# Reshaping an antibody interface against ThiS

The starting design was an antibody Fv aimed at ThiS, a sulfur carrier protein from a Bdellovibrionales bacterium. Every structure and binding outcome described here was computed rather than measured.

Target: MRVVVNGEPREAPPHVSLLDLLRTLDMEKPYIAVCVNMSCVPKFQFESFELQENDEIEILVPYQGG

Starting design: VH: EVQLLESGGGLVQPGGSLRLSCAASGFTLSNTAISWVRQAPGKGLEWVSAISGYGQRTYYADSVKGRFTISRDNSKNTLYLQMNSLRAEDTAVYYCAKMAIFEEDDYFWGQGTLVTVSS VL: DIQMTQSPSSLSASVGDRVTITCRASQSVYDFLNWYQQKPGKAPKLLIYAGFFLASGVPSRFSGSGSGTDFTLTISSLQPEDFATYYCQQFGPNQRTFGQGTKVEIK

Backbone model:
Amino acid sequence: MRVVVNGEPREAPPHVSLLDLLRTLDMEKPYIAVCVNMSCVPKFQFESFELQENDEIEILVPYQGG
Amino acid sequence: EVQLLESGGGLVQPGGSLRLSCAASGFTLSNTAISWVRQAPGKGLEWVSAISGYGQRTYYADSVKGRFTISRDNSKNTLYLQMNSLRAEDTAVYYCAKMAIFEEDDYFWGQGTLVTVSS
Amino acid sequence: DIQMTQSPSSLSASVGDRVTITCRASQSVYDFLNWYQQKPGKAPKLLIYAGFFLASGVPSRFSGSGSGTDFTLTISSLQPEDFATYYCQQFGPNQRTFGQGTKVEIK
């Protein structure tokens, strides 16, 4: 299954959850915002949110201290 | 340097059409979600339309749905807003805006282009 | 469309005052709300994103709070450069609806 993450096309397992995708990308962080097709998903829904073919995913991770 | 530059505004009669352009430089437009936002003289901001970064999703405010069409041309790194059946209430400065939430580029607006719909 | 209602529509305050601006969404937007500042003749500037994160370069006197349908922008000690119009903007659903704005005037 093809999805787009932060503007970059990627292959993902069919019916993968948003949470599992974030884990694969090593982006399961304490403070993240995630939007799918410009509709943002609250963190408590990540595990149950099933991704679909050609979903466009935007991930915000705040800066770690510098 | 990241820049967005709107063009194509002008004076048009009610019922007329215009096409606005938004030229991006300093980043690749094809990989980021972009919105059109308008502001009538002396009024507040109104979101008009958006296109997803990959371009397969388009969204419209109810006030323009069916009359406006957002699109992109990746070979020109340019965003468009086709405006048909224009009304006096569409008179506004139109901005394109990258409302990015990524670490490197958080937020950027163009200068705006004025559309005046008047007899 | 989700409606975003700001209150008040305008206010006047003195330098050093605490100013609060509220924003109400017609349905839950969870934490997905931004605050912008706009000065005359200028494009808007992001202040607060995702409910409470302070944007880069924004003074710490600005803070955001709230979730769901009710949100507040606070300026703890108003400065002369804070004369502007402030907008909330939701980004929960696939729209990016703005509130009608709150004009802050310095006495």

Binder residues carry a VH or VL label and are numbered sequentially along each chain; residues without one belong to the target. CDR-H2 and CDR-L3 met around Met38 and hydrogen-bonded to the loop from Asn37 to Cys40. CDR-H2 also reached Glu56, CDR-L1 covered Cys40 through Pro42, and CDR-H3 and CDR-L2 lay near Leu60 and Pro62. Each mutant was built on, and compared with, the best design so far, called the reference.

## VL Arg96Tyr

VL Arg96, in CDR-L3, lay against Met38 and hydrogen-bonded to its backbone. Of the reference and this mutant, the better predicted binder was the reference. The mutant could not be placed reliably, perhaps because tyrosine cannot reproduce arginine's flexible reach to the backbone.

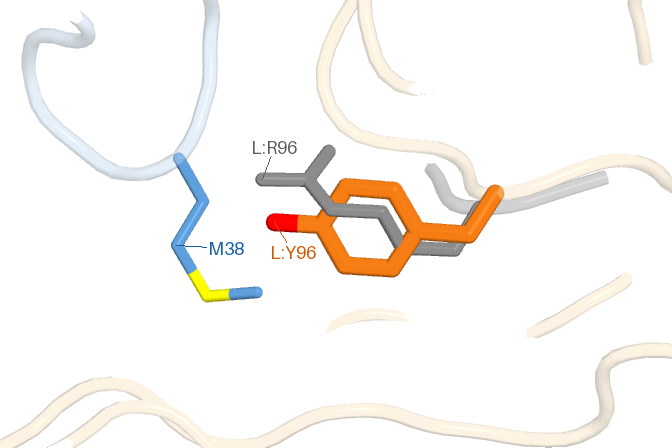
VL Arg96Tyr beside Met38, with the old side chain in gray, the new one in orange and the target in blue. The close-ups each come from a single predicted structure, whose polar contacts are dashed; the description keeps to bonds found in a majority of the models.

## VH Ala33Asp and VL Phe91Thr

VH Ala33 in CDR-H1 touched Met38, while VL Phe91 in CDR-L3 covered Cys35 and Cys40. Benchmarked against the reference, the mutant ranked lower for predicted binding. Its position on the target was uncertain. Either a charge beside methionine or the loss of an aromatic ring could have been responsible.

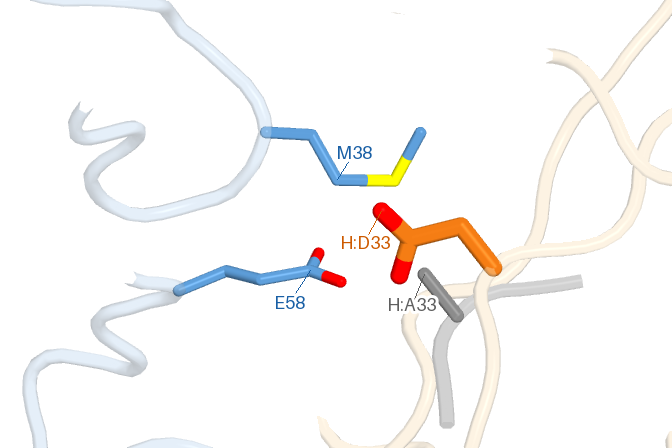
VH Ala33Asp with Met38 and Glu58.

## VL Gly92Val and Arg96Lys

VL Gly92 made a backbone-to-backbone hydrogen bond with Cys40, and VL Arg96 held Met38. The mutant was expected to bind far less tightly than the reference. No dependable arrangement emerged. Lysine keeps arginine's charge without its hydrogen-bonding geometry, and valine restricts the backbone, but their effects could not be separated.

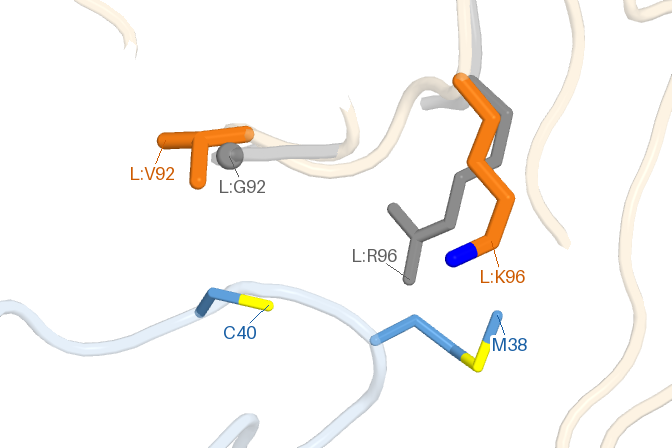
VL Gly92Val and Arg96Lys with Met38 and Cys40.

## VH Ile101Val and VL Phe53Met

VH Ile101 in CDR-H3 rested on Leu60, and VL Phe53 in CDR-L2 on Tyr31 and Pro62. With both substitutions, the modelled hold on the target stayed about the same. VH Val101 still reached Leu60, while VL Met53 made no lasting contact, suggesting that the ring was dispensable here. Neither change was kept.

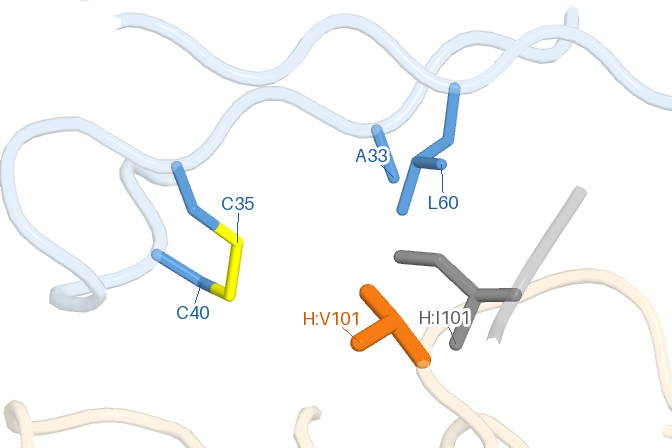
VH Ile101Val with Ala33, Cys35, Cys40 and Leu60, the old binder overlaid on the new pose.

## VH Gly55Val and Glu103Asp

VH Gly55 in CDR-H2 only grazed Glu56, and VH Glu103 in CDR-H3 touched Tyr63. Predicted engagement of the target intensified, and this mutant became the reference.

VH Val55 nestled against Asn54 and Glu56 and formed a backbone hydrogen bond to Glu56. VH Asp103 let go of Tyr63, while VL Asn94 gained a backbone hydrogen bond to Ser39. Valine filling unused space is a plausible explanation, though neither substitution was tested alone.

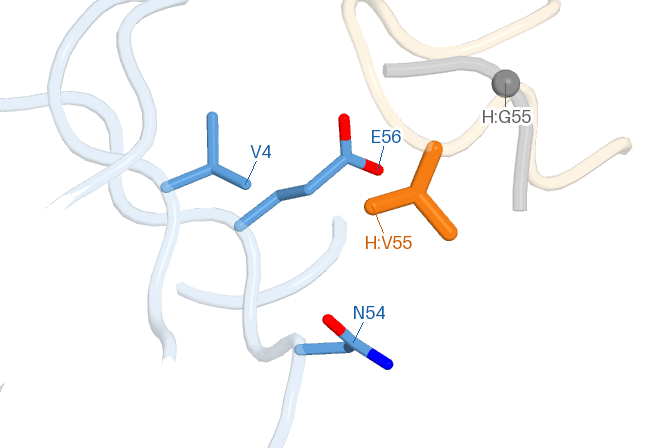
VH Gly55Val with Val4, Asn54 and Glu56.

## VL Phe91Val

The VL Phe91 ring sat against Cys40. Modelling suggested that the mutant lost a great deal of affinity. Valine hardly reached Cys40, and the bond from VL Asn94 to Ser39 disappeared. Hydrophobicity alone was evidently insufficient: the ring's size probably helps seat CDR-L3 against this loop.

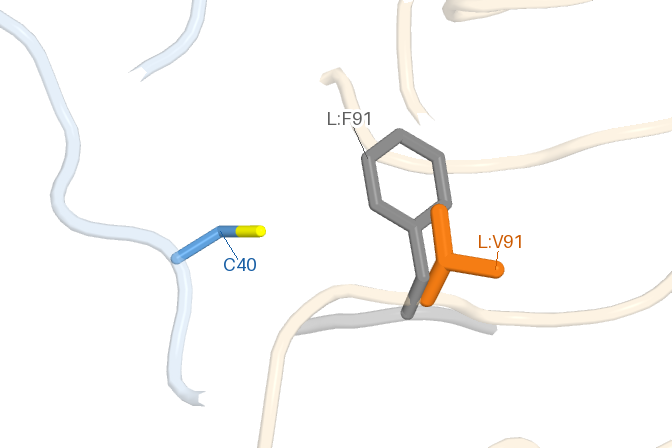
VL Phe91Val beside Cys40.

## VH Tyr59Leu

VH Tyr59 in CDR-H2 hydrogen-bonded to the Asn37 backbone and leaned on Met38. Between mutant and reference, the prediction favored the reference.

Leucine kept the Met38 contact but had no hydroxyl for Asn37. VH Ser52 now touched Met38, while VH Ala50 and VL Asn94 no longer did, and VL Gly92 lost its bond to Cys40. The tyrosine seems to help position both chains.

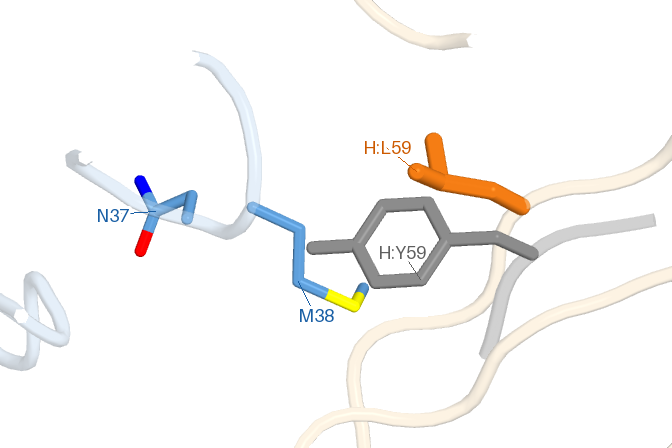
VH Tyr59Leu with Asn37 and Met38.

## VH Tyr54Thr and VL Phe32Pro

VH Tyr54 in CDR-H2 spread over Arg2, Val4 and Pro9, with a backbone hydrogen bond to Glu56. VL Phe32 in CDR-L1 covered Cys40, Val41 and Pro42. The mutant ranked far below the reference for predicted binding.

VH Thr54 retained only the backbone bond, and VL Pro32 touched only Ala33. VH Gly53 gained a bond to Glu56, but CDR-L3 lost its bonds to Ser39 and Cys40. Removing two broad rings probably left too little surface in contact.

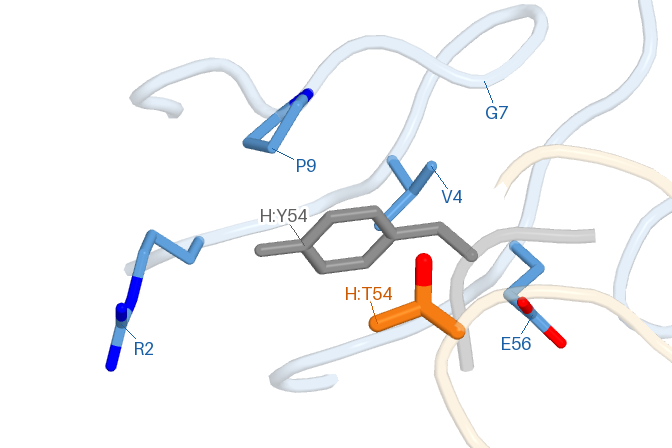
VH Tyr54Thr with Arg2, Val4, Gly7, Pro9 and Glu56.

## VH Glu104Ile

VH Glu104 in CDR-H3 had no consistent partner on the target. The mutant was expected to bind more tightly than the reference, and it took over that role.

Isoleucine settled against Leu60. Nearby, VH Ile101 gained a backbone hydrogen bond to Glu58 and VH Phe102 came to rest on the same residue, although VH Tyr54 lost its bond to Glu56. A nonpolar side chain likely suits this exposed leucine better than a carboxylate, which is costly to shield from water.

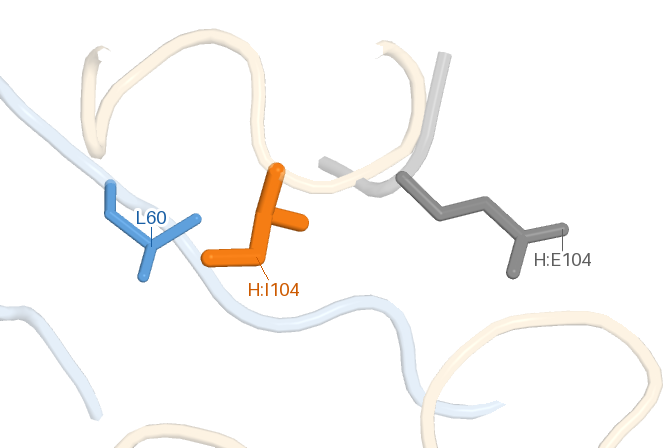
VH Glu104Ile beside Leu60, the old binder overlaid on the new pose.

## VL Phe53Asn and Arg96Phe

VL Phe53 contacted Tyr31 and Pro62, and VL Arg96 bonded to the Met38 backbone. With these substitutions, the modelled hold loosened sharply.

VL Asn53 merely brushed Tyr31. VL Phe96 still touched Met38, but its side chain could not hydrogen-bond. CDR-H3 gained contacts with Met38 and Pro62, while VH Ile101 left Glu58. The result fit a need for VL Arg96, though the asparagine may have contributed.

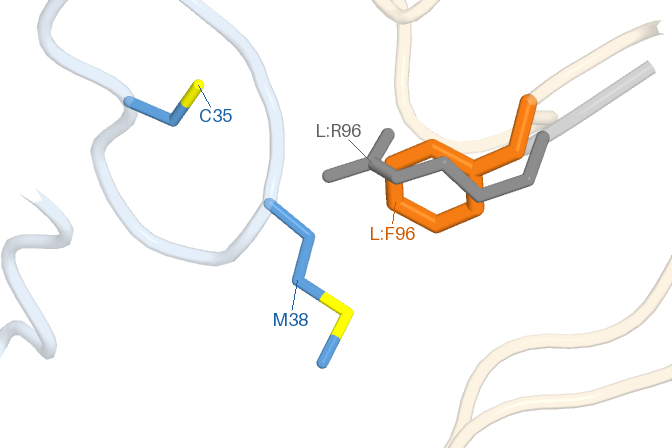
VL Arg96Phe with Cys35 and Met38.

## VL Phe32Pro and Phe53Trp

VL Phe32 spanned Ala33 and Cys40 through Pro42, while VL Phe53 lay on Tyr31 and Pro62. Computed engagement of the target waned.

VL Pro32 kept only Cys40, and VL Trp53 touched Pro62 and Gln64. VL Arg96 gained a salt bridge to Glu58 and VL Asn94 a backbone bond to Met38, but VL Phe91 and Gly92 both lost Cys40. The new polar contacts apparently could not offset a poorer fit along this loop.

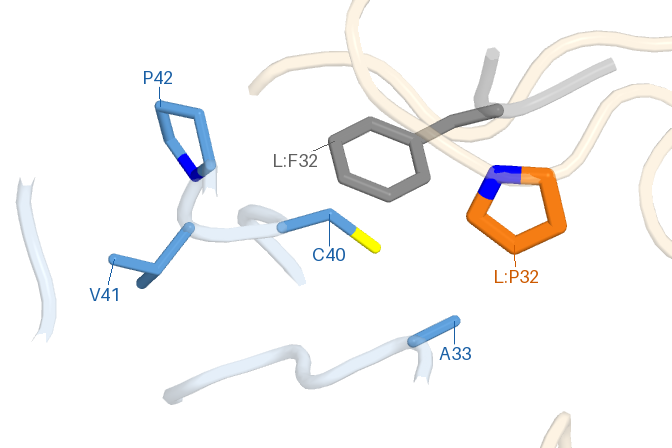
VL Phe32Pro with Ala33, Cys40, Val41 and Pro42.

## VH Arg57Phe and VL Phe32Leu

VH Arg57 in CDR-H2 hydrogen-bonded to Asn37 and the Asn54 backbone and formed a salt bridge with Glu56. VL Phe32 covered the patch around Cys40. Modelling indicated a large loss of affinity, and the mutant had no trustworthy placement. Phenylalanine can make none of arginine's polar bonds, though the smaller leucine may also have mattered.

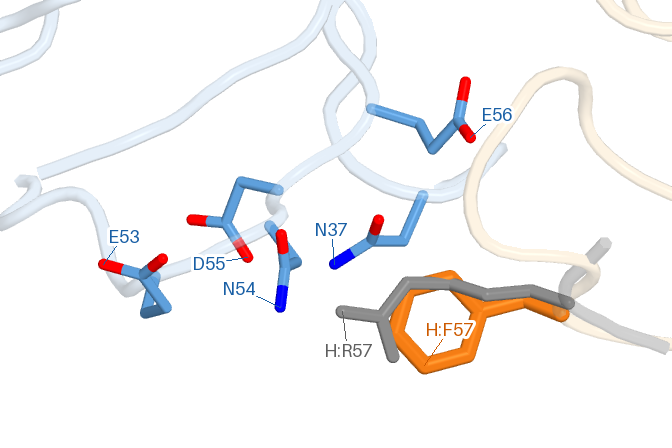
VH Arg57Phe with Asn37, Glu53, Asn54, Asp55 and Glu56.

## VH Asn31Arg

VH Asn31 in CDR-H1 made only glancing contact with Gly7. Neither mutant nor reference was the clearly better predicted binder, so the reference stayed. Arginine formed a salt bridge with Glu8, but at the rim of an interface, competition from water can leave such a pair worth little.

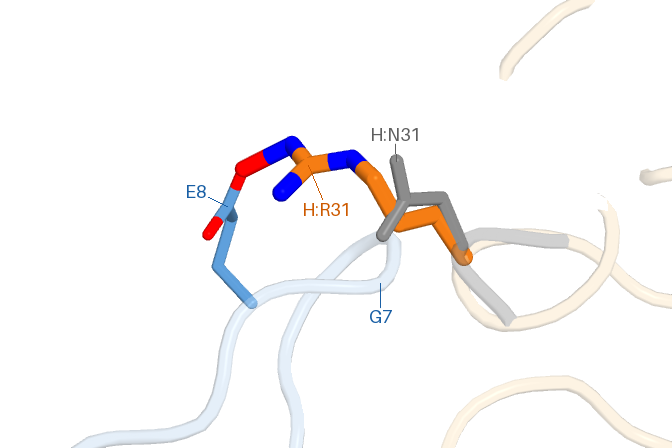
VH Asn31Arg with Gly7 and Glu8.

## VH Tyr59Leu and VL Phe53Trp

VH Tyr59 engaged Asn37 and Met38, and VL Phe53 engaged Tyr31 and Pro62. Set against the reference, the mutant ranked lower for predicted binding.

VL Trp53 extended across Tyr31, Pro62, Tyr63 and Gln64, but VH Leu59 again lacked the Asn37 bond, and VH Ala50 and VL Asn94 again left Met38. Wider coverage at the edge apparently did not make up for losing the tyrosine.

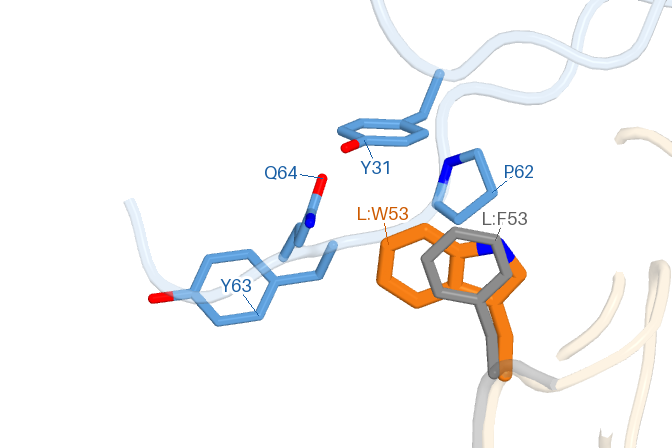
VL Phe53Trp with Tyr31, Pro62, Tyr63 and Gln64.

## VL Gly92Tyr and Asn94Pro

In CDR-L3, VL Gly92 bonded to the Cys40 backbone, while VL Asn94 touched Met38 and made a backbone bond to Ser39. The mutant was expected to bind more tightly and became the reference.

VL Tyr92 preserved the backbone bond and added packing against Cys40, so glycine was not required there. VL Pro94 gave up the Ser39 bond but fitted against Met38 and Ser39, and VH Tyr54 regained its bond to Glu56. Added surface and a stiffer loop may both have helped.

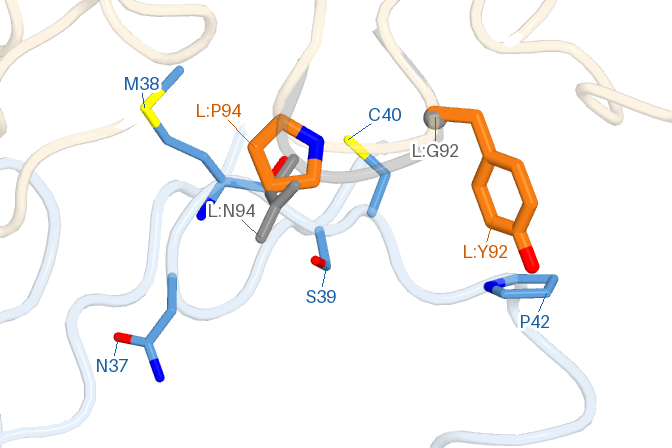
VL Gly92Tyr and Asn94Pro with Asn37, Met38, Ser39, Cys40 and Pro42.

## VH Asn31Arg and Ala33Ser

VH Asn31 skimmed Gly7, and VH Ala33 by now had no regular target contact. With both substitutions, the predicted hold was essentially unchanged, and neither was kept. VH Arg31 again paired with Glu8, VH Ser33 just reached Glu58, and VH Tyr54 lost its Glu56 bond. CDR-H1 seemed to offer little leverage.

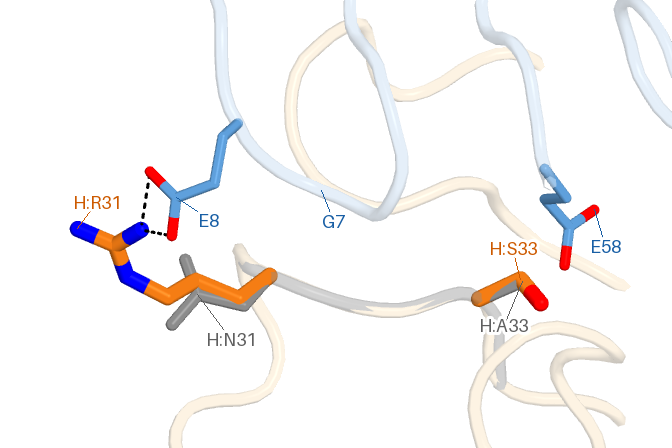
VH Asn31Arg and Ala33Ser with Gly7, Glu8 and Glu58.

## VH Asp105Asn

VH Asp105 in CDR-H3 did not consistently touch the target. Computed engagement persisted at about the same level, and the reference stayed. Asparagine found no partner either, so this charge probably mattered little.

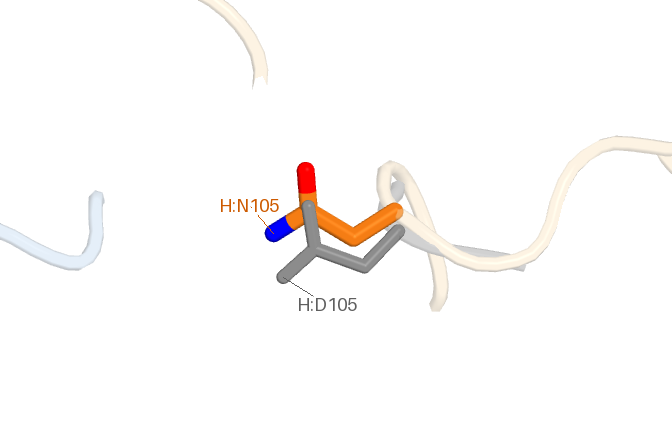
VH Asp105Asn, with no target residue close enough to be drawn.

## VH Ile101Ser

VH Ile101 lay against Cys35 and Glu58, with a backbone hydrogen bond to Glu58. Modelling suggested that the mutant lost affinity. Serine gave up those contacts and scarcely reached Leu60, and VL Phe52 lost contact with Tyr31. Given that valine had been tolerated earlier, the position appears to need a nonpolar side chain of some bulk.

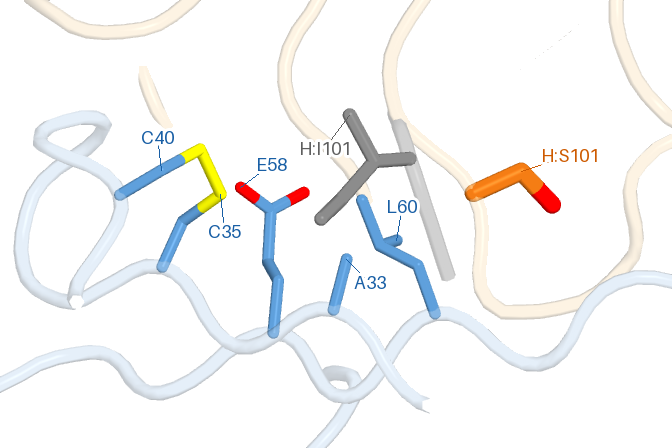
VH Ile101Ser with Ala33, Cys35, Cys40, Glu58 and Leu60.

## The final design

The best design carried VH Gly55Val, Glu103Asp and Glu104Ile with VL Gly92Tyr and Asn94Pro. Its predicted binding ranked far above that of the starting design, and its interface was modelled with confidence.

Final design: VH: EVQLLESGGGLVQPGGSLRLSCAASGFTLSNTAISWVRQAPGKGLEWVSAISGYVQRTYYADSVKGRFTISRDNSKNTLYLQMNSLRAEDTAVYYCAKMAIFDIDDYFWGQGTLVTVSS VL: DIQMTQSPSSLSASVGDRVTITCRASQSVYDFLNWYQQKPGKAPKLLIYAGFFLASGVPSRFSGSGSGTDFTLTISSLQPEDFATYYCQQFYPPQRTFGQGTKVEIK

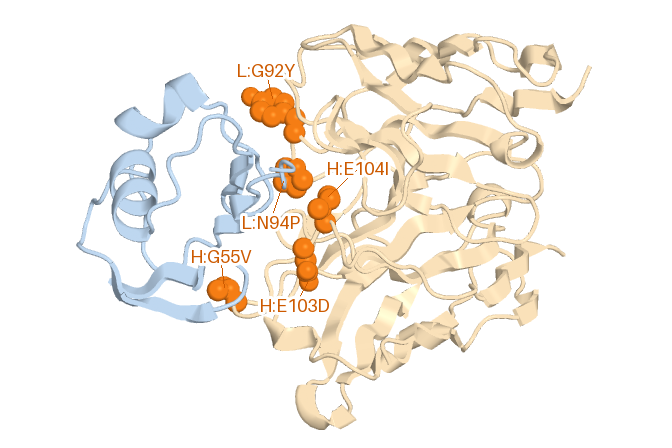
The final complex, with the target in pale blue, the binder in pale orange and the side chains that differ from the start as orange spheres.

## What ThiS wants from a binder

Above all, the predictions favor a close fit to the loop from Asn37 to Pro42. Single substitutions support tyrosine at VH 59 and arginine at VL 96 for hydrogen bonds to its backbone, and phenylalanine at VL 91 against Cys40. VL Tyr92 and Pro94 improved the predicted fit as a pair.

On the neighboring strand, the predictions favor nonpolar side chains at VH 101 and 104, against Cys35, Glu58 and Leu60. Around Glu56, they favor VH Val55 and Arg57, with VH Tyr54 covering Arg2, Val4 and Pro9. VL Phe32 likewise appears useful over Cys40 to Pro42, although these last four positions were only changed alongside others.

The changes to avoid are shrinking the central rings, replacing hydrogen-bonding side chains with purely nonpolar ones, and putting a small polar residue at VH 101. Extra reach at the rim, toward Glu8 or Gln64, brought no predicted gain in the mutants that had it.